A binder at this site has to satisfy several kinds of chemistry at once: greasy side chains on β-strands, backbone groups available for hydrogen bonding, and neighbouring loops rich in both acids and bases. The target is a PRC-barrel domain-containing protein from Bacillales, and the binder is a nanobody. All structures are computed, and every verdict on binding comes from a predicted assessment of the interface, not a measurement.

Target sequence: MRLSELSGKEIIGLDTGERMGVIGDSDLIIDPQNGTIESILLSGGGFLGLGKKREDIVIPWSSIIKIGPDMIIIQLKPLENQTAQK

Starting nanobody: EVQLVESGGGLVQPGGSLTLSCAASGSAASFYPMAWYRQAPGKKRELVAEITNYGDTDYMDSVKGRFTISRDNAKNSVYLQMNSLRAEDTAVYYCAAFSRFGGYIVEQHWGQGTLVTVSS

In silico complex, binder last:
Amino acid sequence: MRLSELSGKEIIGLDTGERMGVIGDSDLIIDPQNGTIESILLSGGGFLGLGKKREDIVIPWSSIIKIGPDMIIIQLKPLENQTAQK
Amino acid sequence: EVQLVESGGGLVQPGGSLTLSCAASGSAASFYPMAWYRQAPGKKRELVAEITNYGDTDYMDSVKGRFTISRDNAKNSVYLQMNSLRAEDTAVYYCAAFSRFGGYIVEQHWGQGTLVTVSS
């Protein structure tokens, strides 16, 4: 498959079935030592509108469960409780 | 893949200063938001400071104005400058890298920690 074919696919969380959004622009993080794909990179806030702080989304290739014609299923974990006092 | 190693911990007097460093390795390291956490004996681990891959920062209230998080993506390193140290800042400090997506974590990595002791 070609990288450009990821555009238009919807990302689905495996355990919840939650629709996370549709892939627009994406990039690859590659390990230059061996040429393997490490992660998909989703840049900027335009994908989900990530609030006022700007950050990229790194999706490790190992977290991808299935790539279908219209969707990508990924493994997500709930946010772990940080032990900070409120 | 992403591996984190903290350094710079030690013994320091109250009111003193210390700089912690976190060296990150792996081809994805510079793309992750990064954070410092700490854990004092008998307490739960708590978020101290965080920095996005674009350099935006946030701090817990008790360290605001005393601690500064920074990063150098060319060196794949994150720093915590700690000034005006107090006894309650004594803890093992952990570097963390994480990717968030909505209300979920896609991936996270932790260092082994570096001990900071603030004592007379």

Numbering runs sequentially along each chain, without an antibody scheme. In the starting model, the binder's CDR1 rests on target Ile29, Leu41 and Val58, while CDR2 lies along the charged loop from target Lys53 to Asp56. CDR3 places Phe101 among hydrophobic residues and extends to target Lys77 and Leu79. Each variant is compared with the parent sequence, meaning the best design up to that point.

Variant 1 combines Asn53→His and Phe101→Thr, and is predicted to bind worse. In the parent, CDR2 Asn53 hydrogen-bonds to the backbone and side chain of target Asp56, and Phe101 nestles among target Ile11, Met20, Phe47, Ile57 and Ile74. The variant has no reliable pose. A small, polar threonine probably covers that greasy patch poorly, though neither replacement can be blamed alone.

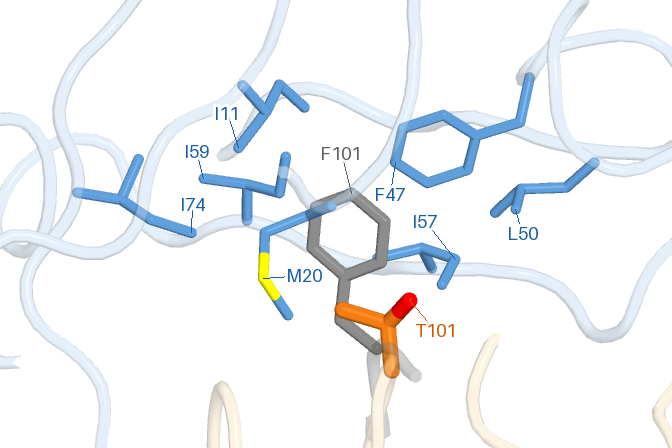
Phe101→Thr near target Ile11, Met20, Phe47, Ile57 and Ile74, with the old side chain gray, the new one orange and target residues blue. Only one of the repeated predictions is pictured each time, with dashes for its possible hydrogen bonds; some don't hold up in repeat predictions, and the text doesn't count them.

With Ser27→Gly, Ala28→Val and Tyr32→Phe in CDR1, variant 2 scores below the parent sequence. Originally Ser27 only grazes the target around Asp31, Ala28 sits against target Ile29, and Tyr32 leans on target Val58. The new complex is too uncertain to interpret, so added flexibility, crowding and the missing hydroxyl all remain possible causes.

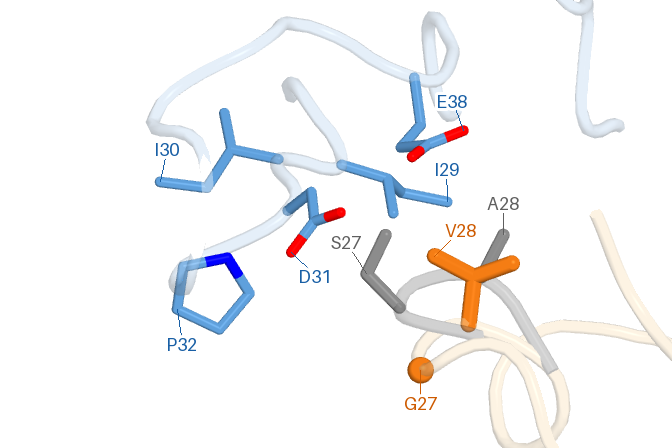
Ala28→Val and Ser27→Gly beside target Ile29, Ile30, Asp31, Pro32 and Glu38.

Variant 3 carries Pro33→Leu, Tyr54→Phe and Ser99→Glu, one in each CDR, and the modelled interaction gets weaker. The parent's Pro33 touches target Glu55, Tyr54 hydrogen-bonds to target Asp56, and Ser99 bonds to the backbone of target Val58. No dependable arrangement emerges afterward. Phenylalanine lacks tyrosine's hydroxyl and a charged glutamate cannot donate as serine does, so lost hydrogen bonds are a plausible cost.

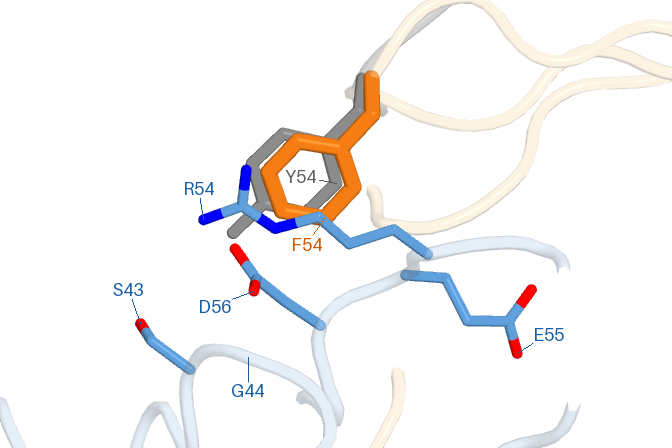
Tyr54→Phe, with the variant laid onto the parent's pose, near target Arg54, Glu55 and Asp56.

Asp56→Glu in the binder's CDR2, with Arg100→Phe and Glu107→Val in CDR3, puts variant 4 behind in the prediction. In the parent, binder Asp56 contacts target Lys53, Arg100 forms a salt bridge with target Glu55, and Glu107 rests on target Pro60. Removing the charge pair may matter, but the variant cannot be placed with confidence, and the three effects cannot be separated.

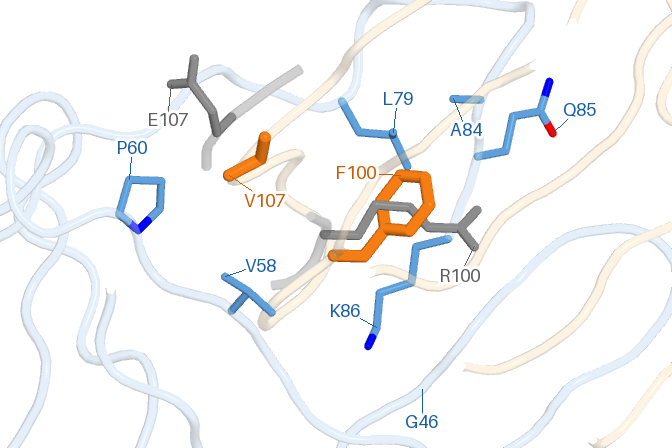
Arg100→Phe and Glu107→Val, shown with target Gly46, Val58, Pro60 and Leu79.

Variant 5 makes the single replacement Asn53→Ser, and predicted binding stays about the same. The shorter serine gives up asparagine's hydrogen bonds to target Asp56 and hardly reaches that residue. Those bonds apparently bring little net benefit, perhaps because water serves the polar groups nearly as well. The parent sequence stands.

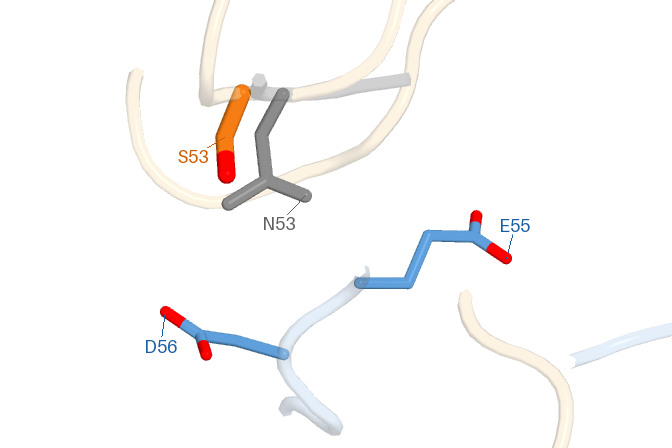
Asn53→Ser next to target Glu55 and Asp56.

Tyr104→Asn in CDR3 leaves variant 6 roughly level with the parent in the prediction. Asparagine keeps a hydrogen bond to target Glu18 and contact with target Met20 and Leu76, but no longer lies against Lys77. Elsewhere, binder Ile105 loses its backbone bond to target Lys77, while binder Phe101 and Glu107 pick up target Gly21 and Lys77, respectively. A ring at position 104 seems dispensable here.

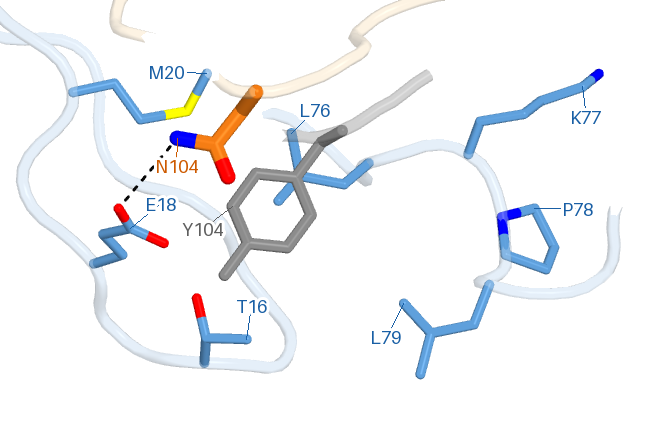
Tyr104→Asn among target Glu18, Met20, Leu76 and Lys77.

In variant 7, Ser99→Leu is predicted to destabilize the complex. This CDR3 serine sits against target Val58 and hydrogen-bonds to its backbone. Leucine is bulkier and has no side-chain group to make that bond. Although its pose is unresolved, the result suggests that the position needs a small hydrogen-bonding residue, which also fits the glutamate in variant 3.

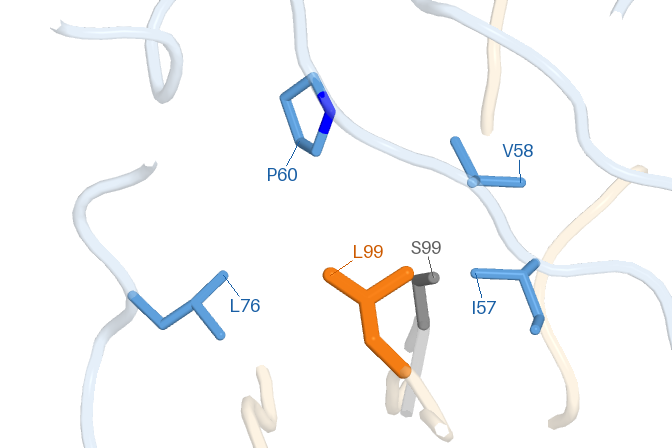
Ser99→Leu beside target Ile57, Val58, Pro60 and Leu76.

Variant 8 pairs Tyr32→Gly with Asn53→Thr and comes out behind in the prediction. Glycine removes the ring that covers target Val58, and threonine replaces the amide bonded to target Asp56. The model offers no trustworthy new contacts. Since serine is tolerated at 53, suspicion leans toward the lost ring, but a branched threonine could carry its own penalty.

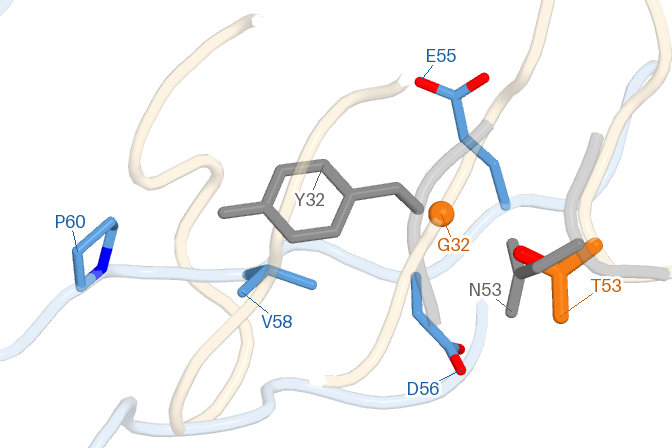
Asn53→Thr and Tyr32→Gly, superimposed on the parent's pose, near target Glu55, Asp56, Val58 and Pro60.

Ile105→Arg, in variant 9, makes no appreciable difference to the modelled interaction. Both residues touch target Leu79 and form a backbone-to-backbone hydrogen bond with target Lys77. That bond needs no particular side chain, and arginine's aliphatic stem can probably stand in for isoleucine at this point in CDR3.

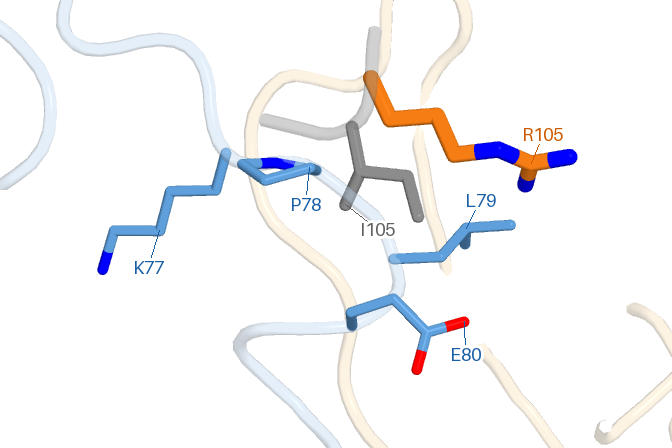
Ile105→Arg alongside target Lys77, Pro78, Leu79 and Glu80.

Variant 10, Tyr104→Phe, is predicted to bind about as well as the parent. The ring still lies on target Glu18, Met20 and Leu76, but the hydrogen bond to Glu18 and the contact with target Lys77 disappear. Taken with variant 6, this suggests that either the ring or the hydrogen bond can be spared. The starting nanobody remains the parent sequence.

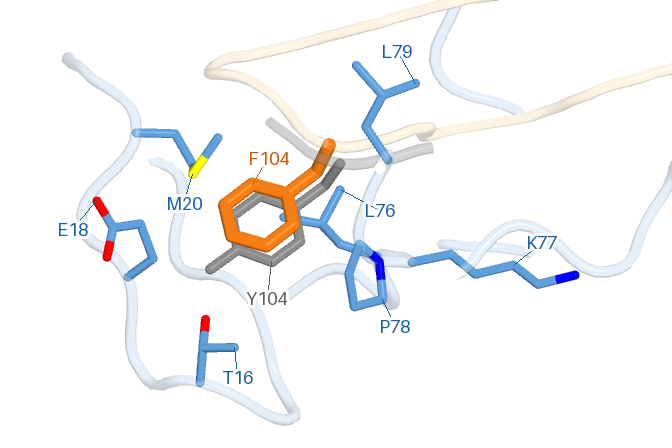
Tyr104→Phe with target Glu18, Met20, Leu76 and Lys77.

Variant 11 carries Glu107→Asp and Gln108→Tyr in CDR3, and the modelled interaction gets stronger. Asp107 keeps the contact with target Pro60 and adds a salt bridge to target Lys77. Whereas Gln108 merely brushes target Glu80, Tyr108 lies against target Lys77 and Pro78, bonding to Lys77 through its own backbone and also to the backbone of Pro78. Binder Ile105 loses its backbone bond to Lys77, but Phe101 gains target Gly21 and Leu42, and binder Val106 gains target Ile74.

The shorter acid may position its charge better, and an aromatic ring suits proline and the hydrocarbon stem of lysine. Neither replacement is tested alone, and both enter the parent sequence.

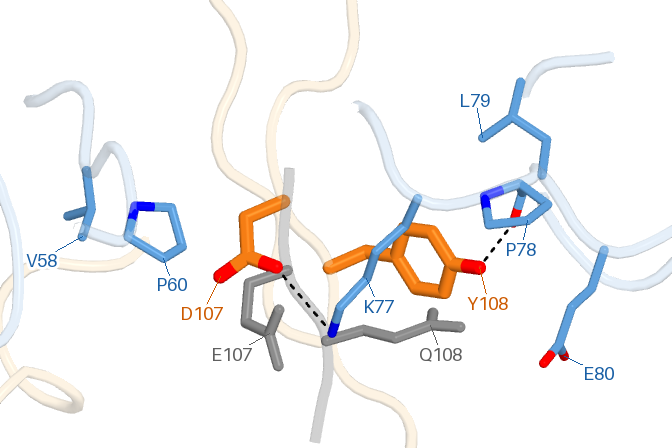
Gln108→Tyr and Glu107→Asp near target Pro60, Lys77, Pro78 and Glu80.

With Gly102→Tyr in CDR3, variant 12 scores about level with the new parent. Glycine scarcely meets target Met20, whereas tyrosine spreads over target Met20, Gly21 and Phe47. The contacts do not explain why this extra coverage brings no predicted gain. Glycine stays.

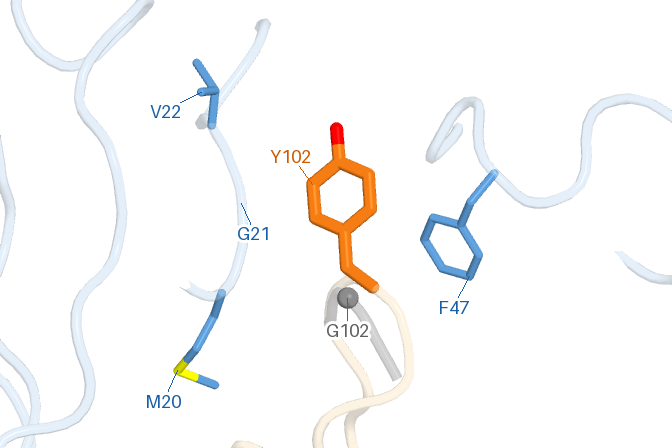
Gly102→Tyr beside target Met20, Gly21, Val22 and Phe47.

Variant 13 applies Asn53→Ser to the parent containing Asp107 and Tyr108, and comes out ahead in the prediction. Position 53 switches from target Asp56 to target Glu55, which serine hydrogen-bonds through both backbone and side chain. Binder Thr52 loses its bond to the backbone of target Arg54. Meanwhile, binder framework Leu47 reaches target Leu50, and binder Glu50 settles against target Gly49 and bonds to the backbone of Leu50.

The same replacement is neutral in variant 5, so its value appears to depend on context, perhaps because the altered CDR3 lets CDR2 sit differently. Ser53 is carried forward.

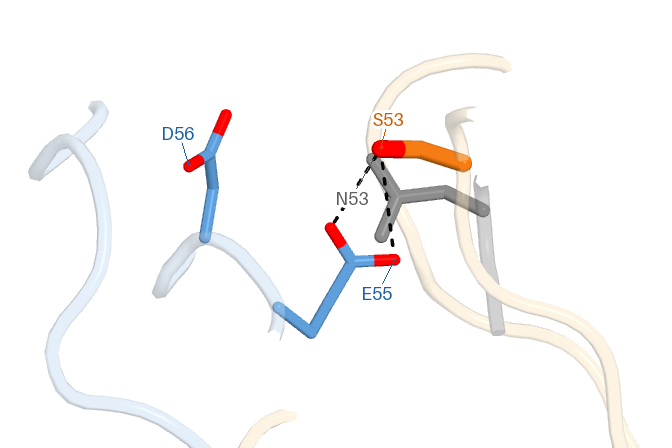
Asn53→Ser shown with target Glu55 and Asp56.

Predicted binding is essentially unchanged by Tyr59→Phe in variant 14. Either ring at this CDR2 position makes only glancing contact with target Leu50, so the hydroxyl probably has little to do at the interface. The parent sequence keeps tyrosine.

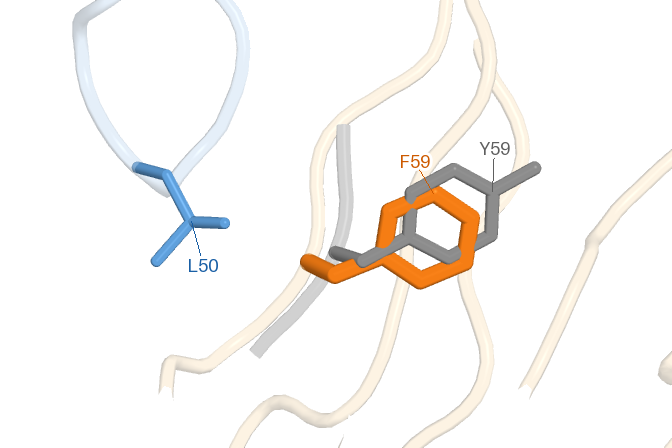
Tyr59→Phe near target Leu50.

Variant 15 combines Tyr32→Phe, Glu50→Ser and Phe101→Val, and is predicted to bind far worse. In the parent, Tyr32 covers target Val58, and CDR2 Glu50 lies along target Leu48 to Leu50, bonding to the backbones of Gly49 and Leu50. Phe101 now contacts target Ile11, Met20, Gly21, Ile23 and Ile57. No convincing pose is found for the variant. Serine may be too short to reach the loop and valine too small for the patch, while a cost from the lost tyrosine hydroxyl cannot be excluded.

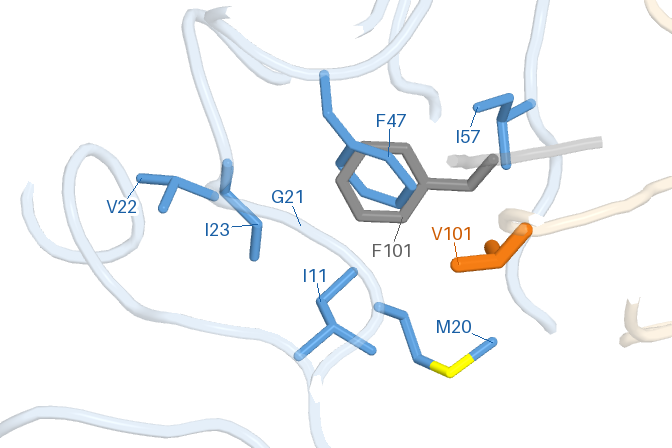
Phe101→Val among target Ile11, Met20, Gly21, Ile23 and Ile57.

Together, Ser30→Arg, Phe98→Ile and Tyr104→Trp are predicted to stabilize the complex in variant 16. Position 30, in CDR1, has no persistent target contact before or after. In CDR3, Ile98 gives up phenylalanine's contact with target Gln85, and Trp104 rests on target Glu18 and Met20, just as tyrosine does in this parent. The contacts leave the gain unexplained, although a broader ring or a change in loop shape could contribute. All three replacements are kept.

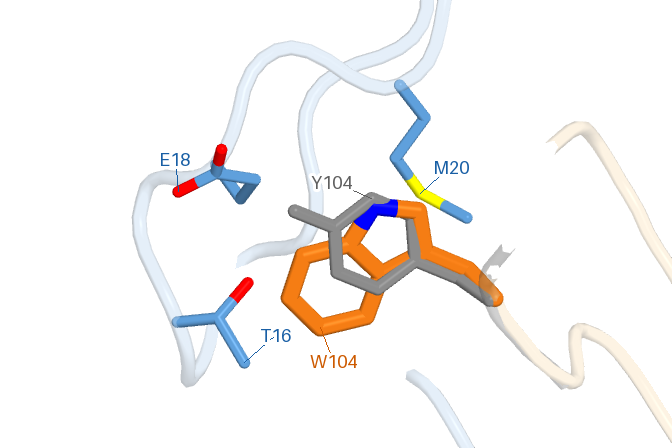
Tyr104→Trp beside target Thr16, Glu18 and Met20.

Variant 16 is the best design overall, with a confidently modelled interface and predicted binding far better than that of the start. It carries Ser30→Arg, Asn53→Ser, Phe98→Ile, Tyr104→Trp, Glu107→Asp and Gln108→Tyr.

Final nanobody: EVQLVESGGGLVQPGGSLTLSCAASGSAARFYPMAWYRQAPGKKRELVAEITSYGDTDYMDSVKGRFTISRDNAKNSVYLQMNSLRAEDTAVYYCAAISRFGGWIVDYHWGQGTLVTVSS

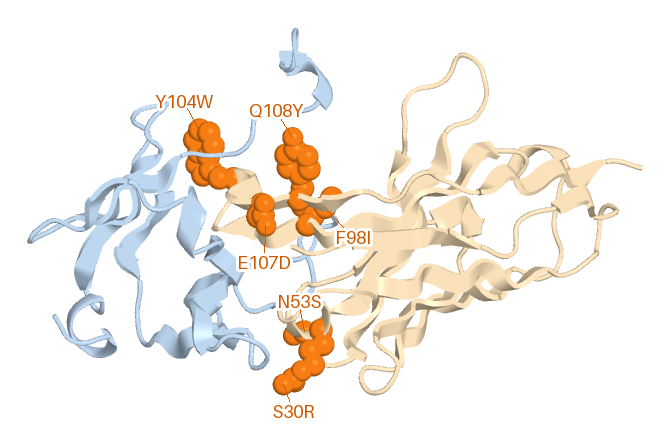
The whole final complex, with the target pale blue, the binder pale orange and side chains that differ from the start as orange spheres.

The predictions favor a binder that covers this target's hydrophobic strands and makes well-placed polar contacts around them. In CDR3, that means a large hydrophobic side chain like Phe101 on the patch around target Ile11, Met20 and Ile57, although this position is only ever changed alongside others. It also means a small hydrogen-bonding residue, Ser99, at the backbone of target Val58. A short acid and an aromatic residue, Asp107 and Tyr108, are favored as a pair against target Lys77 and Pro78.

With that pair present, the models prefer a small polar Ser53 facing target Glu55. The best design also retains Glu50 against the backbone of target Gly49 and Leu50, Tyr54 bonded to target Asp56, and Tyr32 on target Val58. Binder positions 59, 102, 104 and 105 tolerate the single replacements tried, and Trp104 is favored only as part of a set with Arg30 and Ile98.

The predictions argue against bulk at binder position 99 and, less directly, against shrinking Phe101, replacing Tyr32 or stripping the polar groups from Glu50, Tyr54 and Arg100. They give no reason to add a large side chain merely because it touches more of the target.